# Changing a minibinder against a metallo-beta-lactamase domain protein

The target is a metallo-beta-lactamase domain-containing protein from the Terrabacteria group.

Target sequence: MANELSGNVKPIAPGDRIEAAGIKIEAVPAYNTVESRLEAHPQRNRWVGYVLELGGRTYYHAGDTDHLPELERLRSEVAFVPIGGTFTMDADEAAGLVKKISPKVAVPMHYGFVVGSKTDAQRFKKAARPVEVAILTPTNAFKQ

Starting binder: GRSVRLDGEETLEFEQDARGRIVVKSSKERFVIVPPADSSAVEELKSPPSVGARRSEDPNEIEIFLLPPEEVRQ

Here is the predicted structure of the unmutated complex.
């Protein structure tokens, strides 16, 4: 139960615009369209990605989604996009979305610790050029 | 962390902790984006997704919770 958070928690659906703790939040669709992964994130679940206004800057957090045509209108200064490939977009698909949004910086998410995880992030960075990519590796401090 | 210079003169620092939280640091504030603990585990929920935001015990830090549908704390 999320009792510690319930006072500031609001339900949100695609297209909603709300404000919480001075943060403006817009929900956008997040769902899969690629046949092999439709069941992972079906459109009927009405899951969302988020456009957040933080400190005068815009951040898009894609959630778990494929490259949807309606996302191509988004403009944000920062975009967090999944690149994991099994249940979400892979690196090439995510790069395609990021190039349509044209953020100042893209941050890949959900790349695994399996063989090729660093390779997936580097593949995304190469495919997303000229968009700047910030690759984060919090759990590999000792191993790189 | 990674530092990125945006237009103007602002530099943003990005960190991701071991629990998957994304920390964005600017000159004035820290924003902590808390993703769903396990999005695959919430596929059986029957309510809409939710979002929350609050200032933490650190007044310069805002936590933003991207909550999956219903019962995120089962």
């Amino acid at each position: 139960m999320a009792n510690e958070l319930s006072g500031n928690v609001k339900p949100i659906a695609p297209g909603d615009r709300i404000e919480a703790a001075g943060i403006k939040i817009e929900a956008v669709p997040a769902y899969n369209t690629v046949e092999s992964r439709l069941e992972a994130h079906p459109q009927r679940n009405r899951w969302v990605g988020y456009v957040l206004e933080l400190g005068g800057r815009t951040y898009y957090h894609a959630g778990d989604t494929d490259h949807l045509p309606e996302l191509e209108r988004l403009r944000s200064e920062v975009a967090f996009v999944p690149i994991g490939g099994t249940f979400t977009m892979d690196a090439d698909e995510a790069a395609g979305l990021v190039k349509k949004i044209s953020p100042k910086v893209a941050v890949p998410m959900h790349y695994g610790f399996v063989v090729g995880s660093k390779t997936d992030a580097q593949r995304f960075k190469k495919a997303a050029r000229p968009v700047e990519v910030a690759i984060l590796t919090p759990t590999n401090a000792f191993k790189q | 962390g990674r530092s990125v210079r945006l237009d103007g003169e602002e530099t943003l620092e990005f960190e991701q902790d071991a629990r998957g939280r994304i920390v964005v640091k600017s000159s004035k504030e820290r924003f902590v984006i808390v993703p769903p603990a396990d999005s695959s585990a919430v596929e059986e929920l029957k309510s809409p997704p939710s979002v929350g935001a609050r200032r933490s015990e650190d007044p310069n830090e805002i936590e933003i919770f991207l909550l999956p549908p219903e019962e995120v704390r089962q």

All structures and outcomes here are computed predictions, not measurements, and real binding may differ.

Candidate 1. A53→R puts a long, charged side chain in place of a binder alanine that rests against the target's A20. The change renders the binder far less potent in predicted binding than the starting design. No reliable pose emerges, but arginine is probably too large for this snug, nonpolar spot.

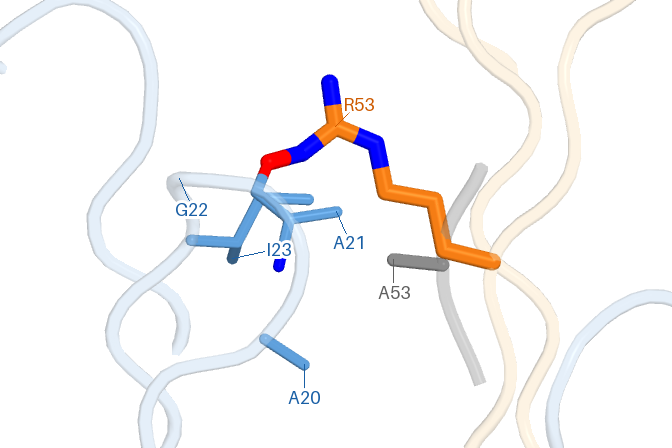
A53→R beside target A20, A21 and I23, with the old side chain gray, the new one orange and target residues blue. Throughout, dashed lines are the polar contacts of just the one model drawn; the text goes by what most predictions agree on, which may be fewer bonds.

Candidate 2. E29→R reverses the charge of a binder loop residue with no lasting target contact. When binding is evaluated in the model, the change neither helps nor hurts. The arginine finds no partner either, which may explain the indifference, and the starting design remains the current lead.

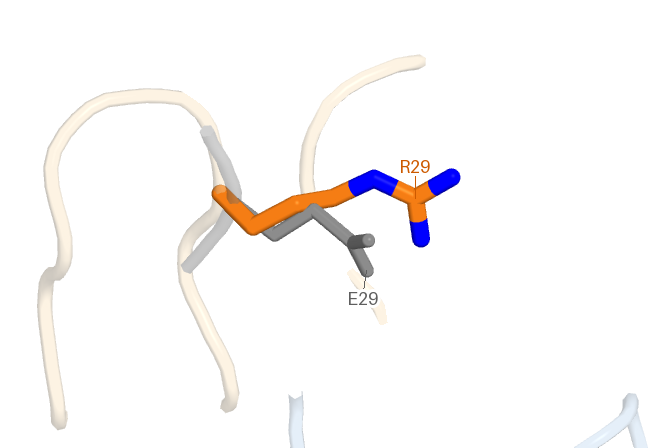
E29→R, with no target residue near enough to draw.

Candidate 3. E10→L removes a binder glutamate that lies against target R57 and forms a salt bridge with it. Introducing it is expected to lower binding. Leucine still touches R57 but cannot pair with its charge, suggesting that the salt bridge matters.

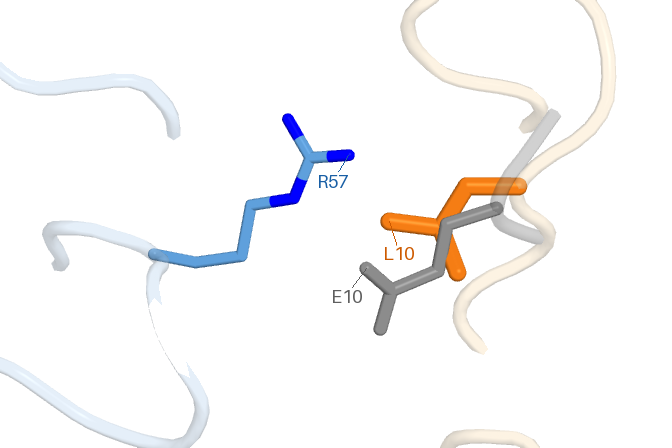
E10→L next to target R57.

Candidate 4. E10→D/I22→L shortens that same acid and reshapes a binder side chain touching target F80. The model says the pair leaves the interface about as strong as before. Aspartate keeps the salt bridge to target R57 and leucine still meets F80, so preserving the chemistry seems sufficient. Neither change is kept.

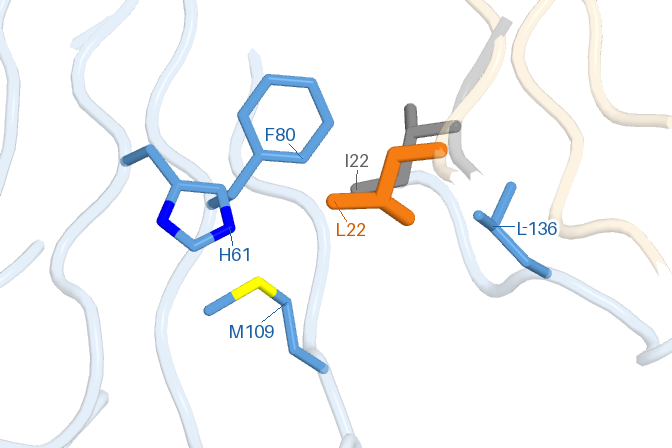
I22→L among target H61, F80, M109 and L136.

Candidate 5. A18→N alters a binder loop residue that only grazes target P138 and T139. It renders the binder neither more nor less potent in the prediction. Asparagine makes no consistent contact, so the position appears peripheral, and alanine stays.

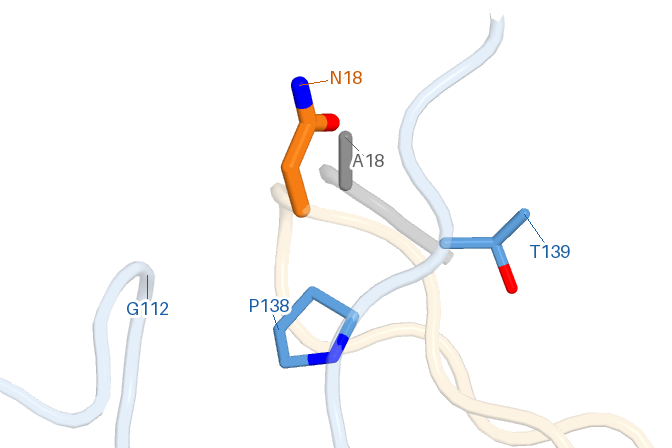
A18→N near target G112, P138 and T139.

Candidate 6. P35→R replaces a binder loop proline that has no stable hold on the target. Evaluated computationally, the change helps binding. Arginine reaches target G63 and forms a salt bridge with target D64, which probably outweighs binder D38 now sitting near that same acid. This candidate becomes the current lead.

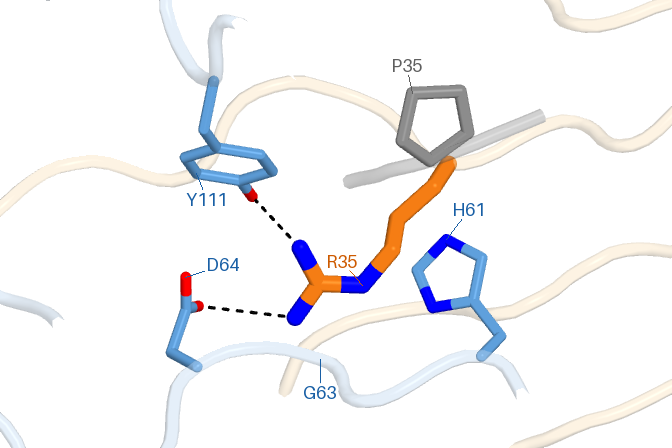
P35→R with target H61, G63, D64 and Y111.

Candidate 7. L67→A trims a binder leucine that leans on target V9. Introducing it lowers predicted binding relative to the current lead. Alanine loses V9 and merely brushes target Y50, while binder F31 and I64 shift their contacts. The lost hydrophobic packing is the likely cost.

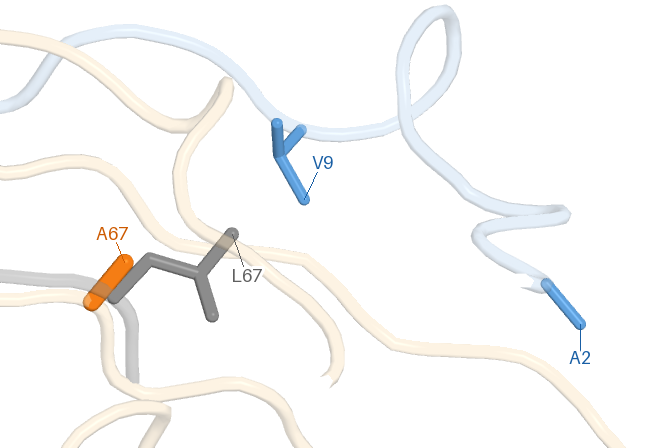
L67→A near target A2 and V9.

Candidate 8. F65→V removes a binder ring that sits against target L5. The model says this weakens the interface. Valine touches target V9 instead, and is apparently too short to replace the ring's contact with the helix bearing L5.

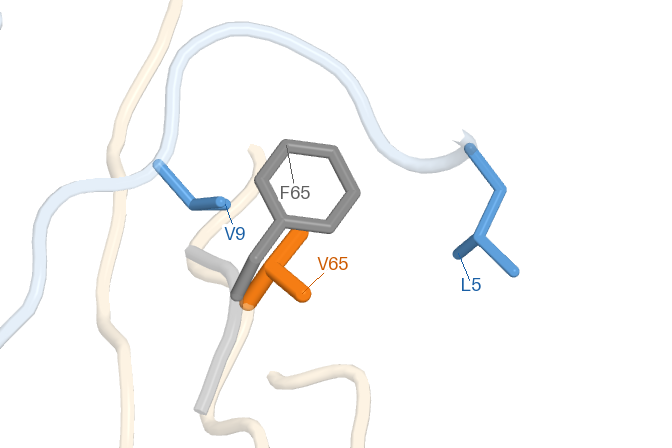
F65→V beside target L5 and V9.

Candidate 9. R5→E/F31→Y changes a binder arginine with no regular target partner and a phenylalanine touching target I23, L54 and G55. Together they render the binder more potent in the model. Tyrosine keeps L54 and hydrogen bonds to the backbone of G55, while binder E5 stays unengaged. The new bond is a plausible reason, but the charge reversal could also contribute. Both changes join the current lead.

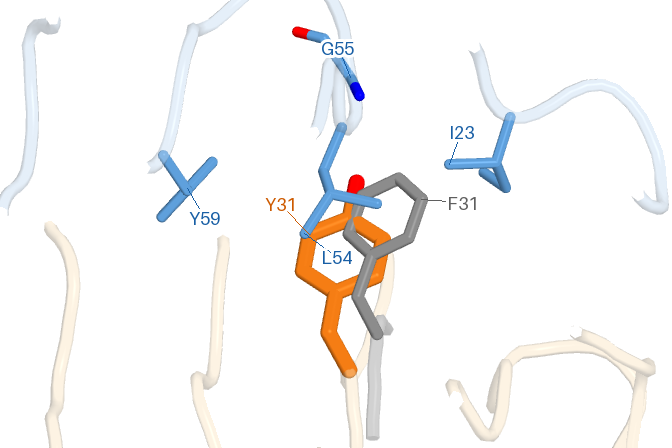
F31→Y among target I23, L54, G55 and Y59.

Candidate 10. E10→K/P69→D reverses the binder charge facing target R57 and replaces a proline resting on target W47. In the computed evaluation, the pair hurts binding. Lysine hardly reaches R57, aspartate leaves W47, and binder D7 loses a salt bridge to target K104. Charge repulsion and lost ring packing are both plausible causes, and this candidate cannot separate them.

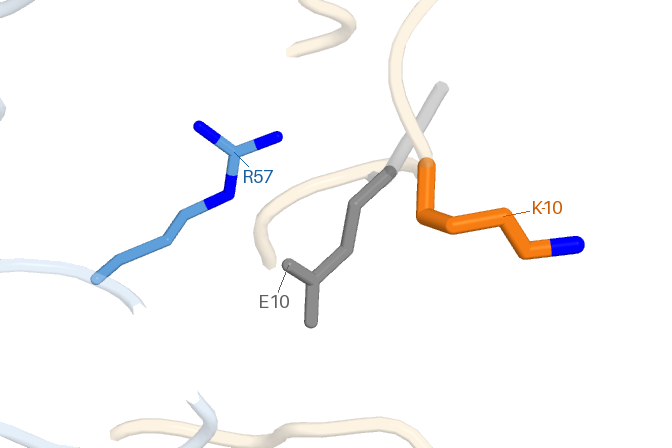
E10→K next to target R57.

Candidate 11. E15→P puts proline into a binder strand where glutamate contacts target T139. Introducing it is predicted to lower binding sharply. The model cannot place the binder with confidence. Proline lacks a backbone NH and fits strands poorly, so it may distort the stretch running alongside this target loop.

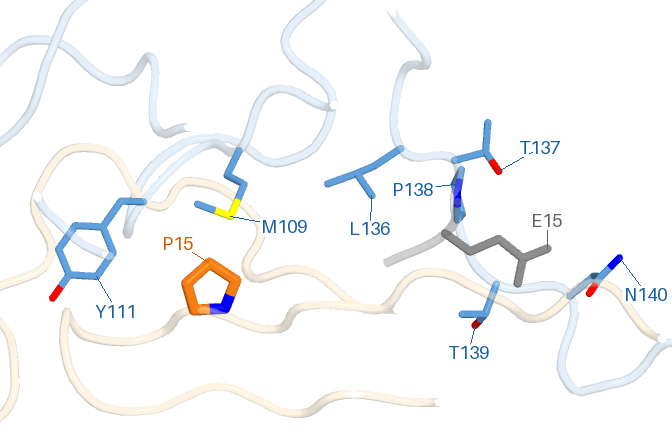
E15→P laid onto the earlier design's pose, near target L136, T137, P138 and T139.

Candidate 12. Y31→F/R35→P restores two original binder residues, replacing the tyrosine bonded to target G55 and the arginine paired with target D64. The model says this weakens the interface. Phenylalanine touches target L54 and G55 without the hydrogen bond, and proline has no lasting contact. The result fits the benefit of R35 in candidate 6, though the tyrosine's own share remains unresolved.

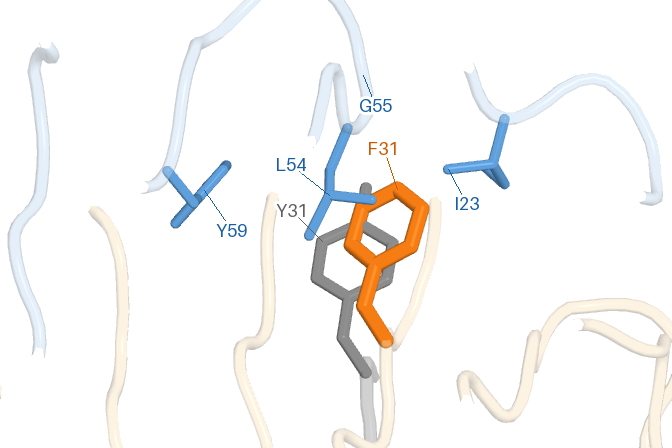
Y31→F among target I23, L54, G55 and Y59.

Candidate 13. A53→L places a larger hydrophobic side chain where the binder's alanine meets target A20. It renders the binder less potent in predicted binding. Leucine contacts target A20, A21 and I23, and its backbone hydrogen bonds to target N8, but binder V51 loses target I12. Despite the added contacts, the bulk may nudge the strand out of its seat.

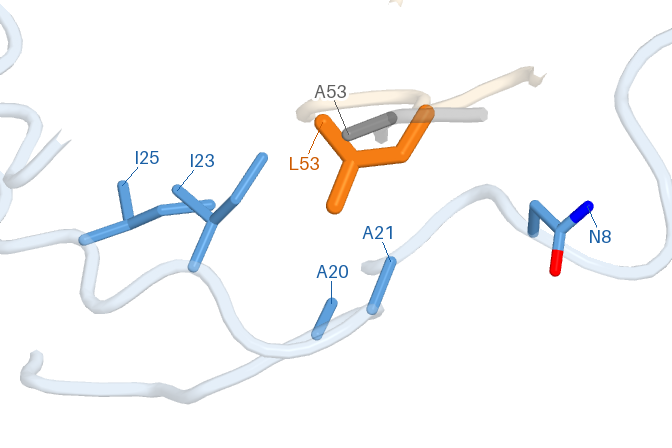
A53→L with target N8, A20, A21 and I23.

Candidate 14. L45→P puts proline into a binder loop where leucine touches target W47. Evaluated in the model, the change helps binding. Proline nestles against target N45 and W47, binder E44 gains a salt bridge to target R44, and binder V72 also reaches W47. A stiffer loop may favor these contacts. The change is carried into the current lead.

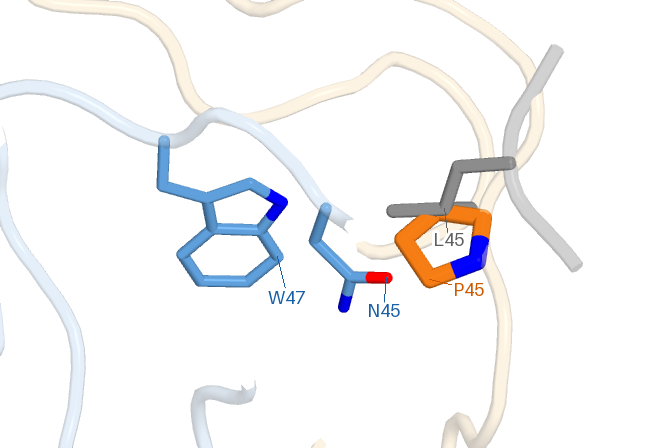
L45→P beside target N45 and W47.

Candidate 15. A53→R returns on the current lead, whose alanine still faces target A20. Introducing it is expected to lower binding greatly. Again there is no trustworthy pose. Since leucine also fares poorly here, limited room is the simplest reading, perhaps compounded by arginine's charge.

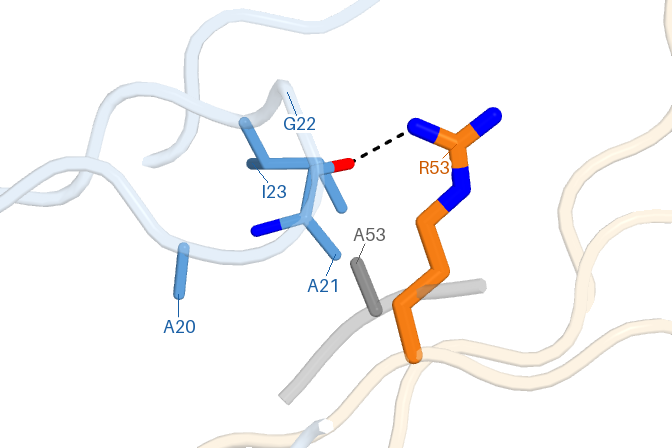
A53→R near target A20, A21, G22 and I23.

Candidate 16. P49→G replaces a binder proline that lies against target W47 and V48 and shares a backbone hydrogen bond with target I12. The model says the change weakens the interface. Glycine keeps the bond but loses the packing, and binder P48 and L67 let go of target P11 and V9, respectively. The ring probably supplies both contact surface and rigidity.

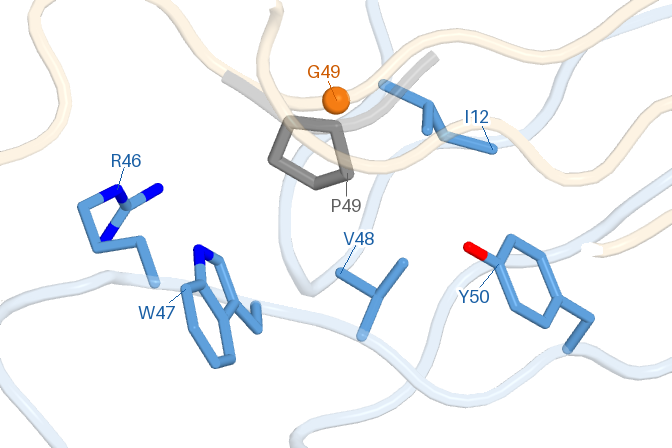
P49→G with target I12, W47 and V48.

The best design overall is candidate 14, which carries R5→E/F31→Y/P35→R/L45→P. Its predicted binding is far better than that of the starting design, and its interface is modelled with confidence.

Final binder: GRSVELDGEETLEFEQDARGRIVVKSSKERYVIVRPADSSAVEEPKSPPSVGARRSEDPNEIEIFLLPPEEVRQ

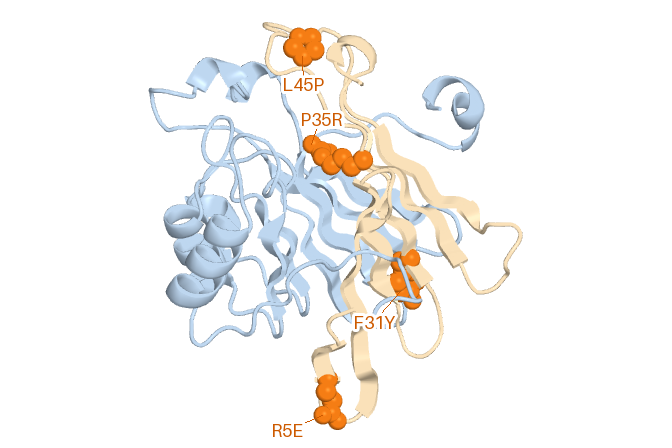
The final complex, with the target pale blue, the binder pale orange and side chains that differ from the start as orange spheres.

For this target, the predictions favor a broad hydrophobic face held in register by backbone hydrogen bonds. Binder F14, I22 and I33 gather around target F80, while binder V51, I62, I64 and L66 cover the patch around target I23, Y50 and L52. Most of these roles are read from the structure alone. The backbone of binder F14 and Q16 pairs with target T137, and that of binder P49 and V51 with target I12 and K10. Large nonpolar side chains are preferred at binder positions 65 and 67, facing target L5 and V9, and a small one at 53.

Around that core, the predictions favor an acid at binder position 10 for target R57, arginine at 35 for target D64, and loop prolines at 45 and 49 beside target W47. Tyrosine at 31 offers a hydrogen bond to target G55, although its benefit is never tested alone. The changes to avoid in the binder are adding bulk at 53, putting proline in the strand at 15, removing the negative charge at 10, and trimming the side chains at 49, 65 or 67.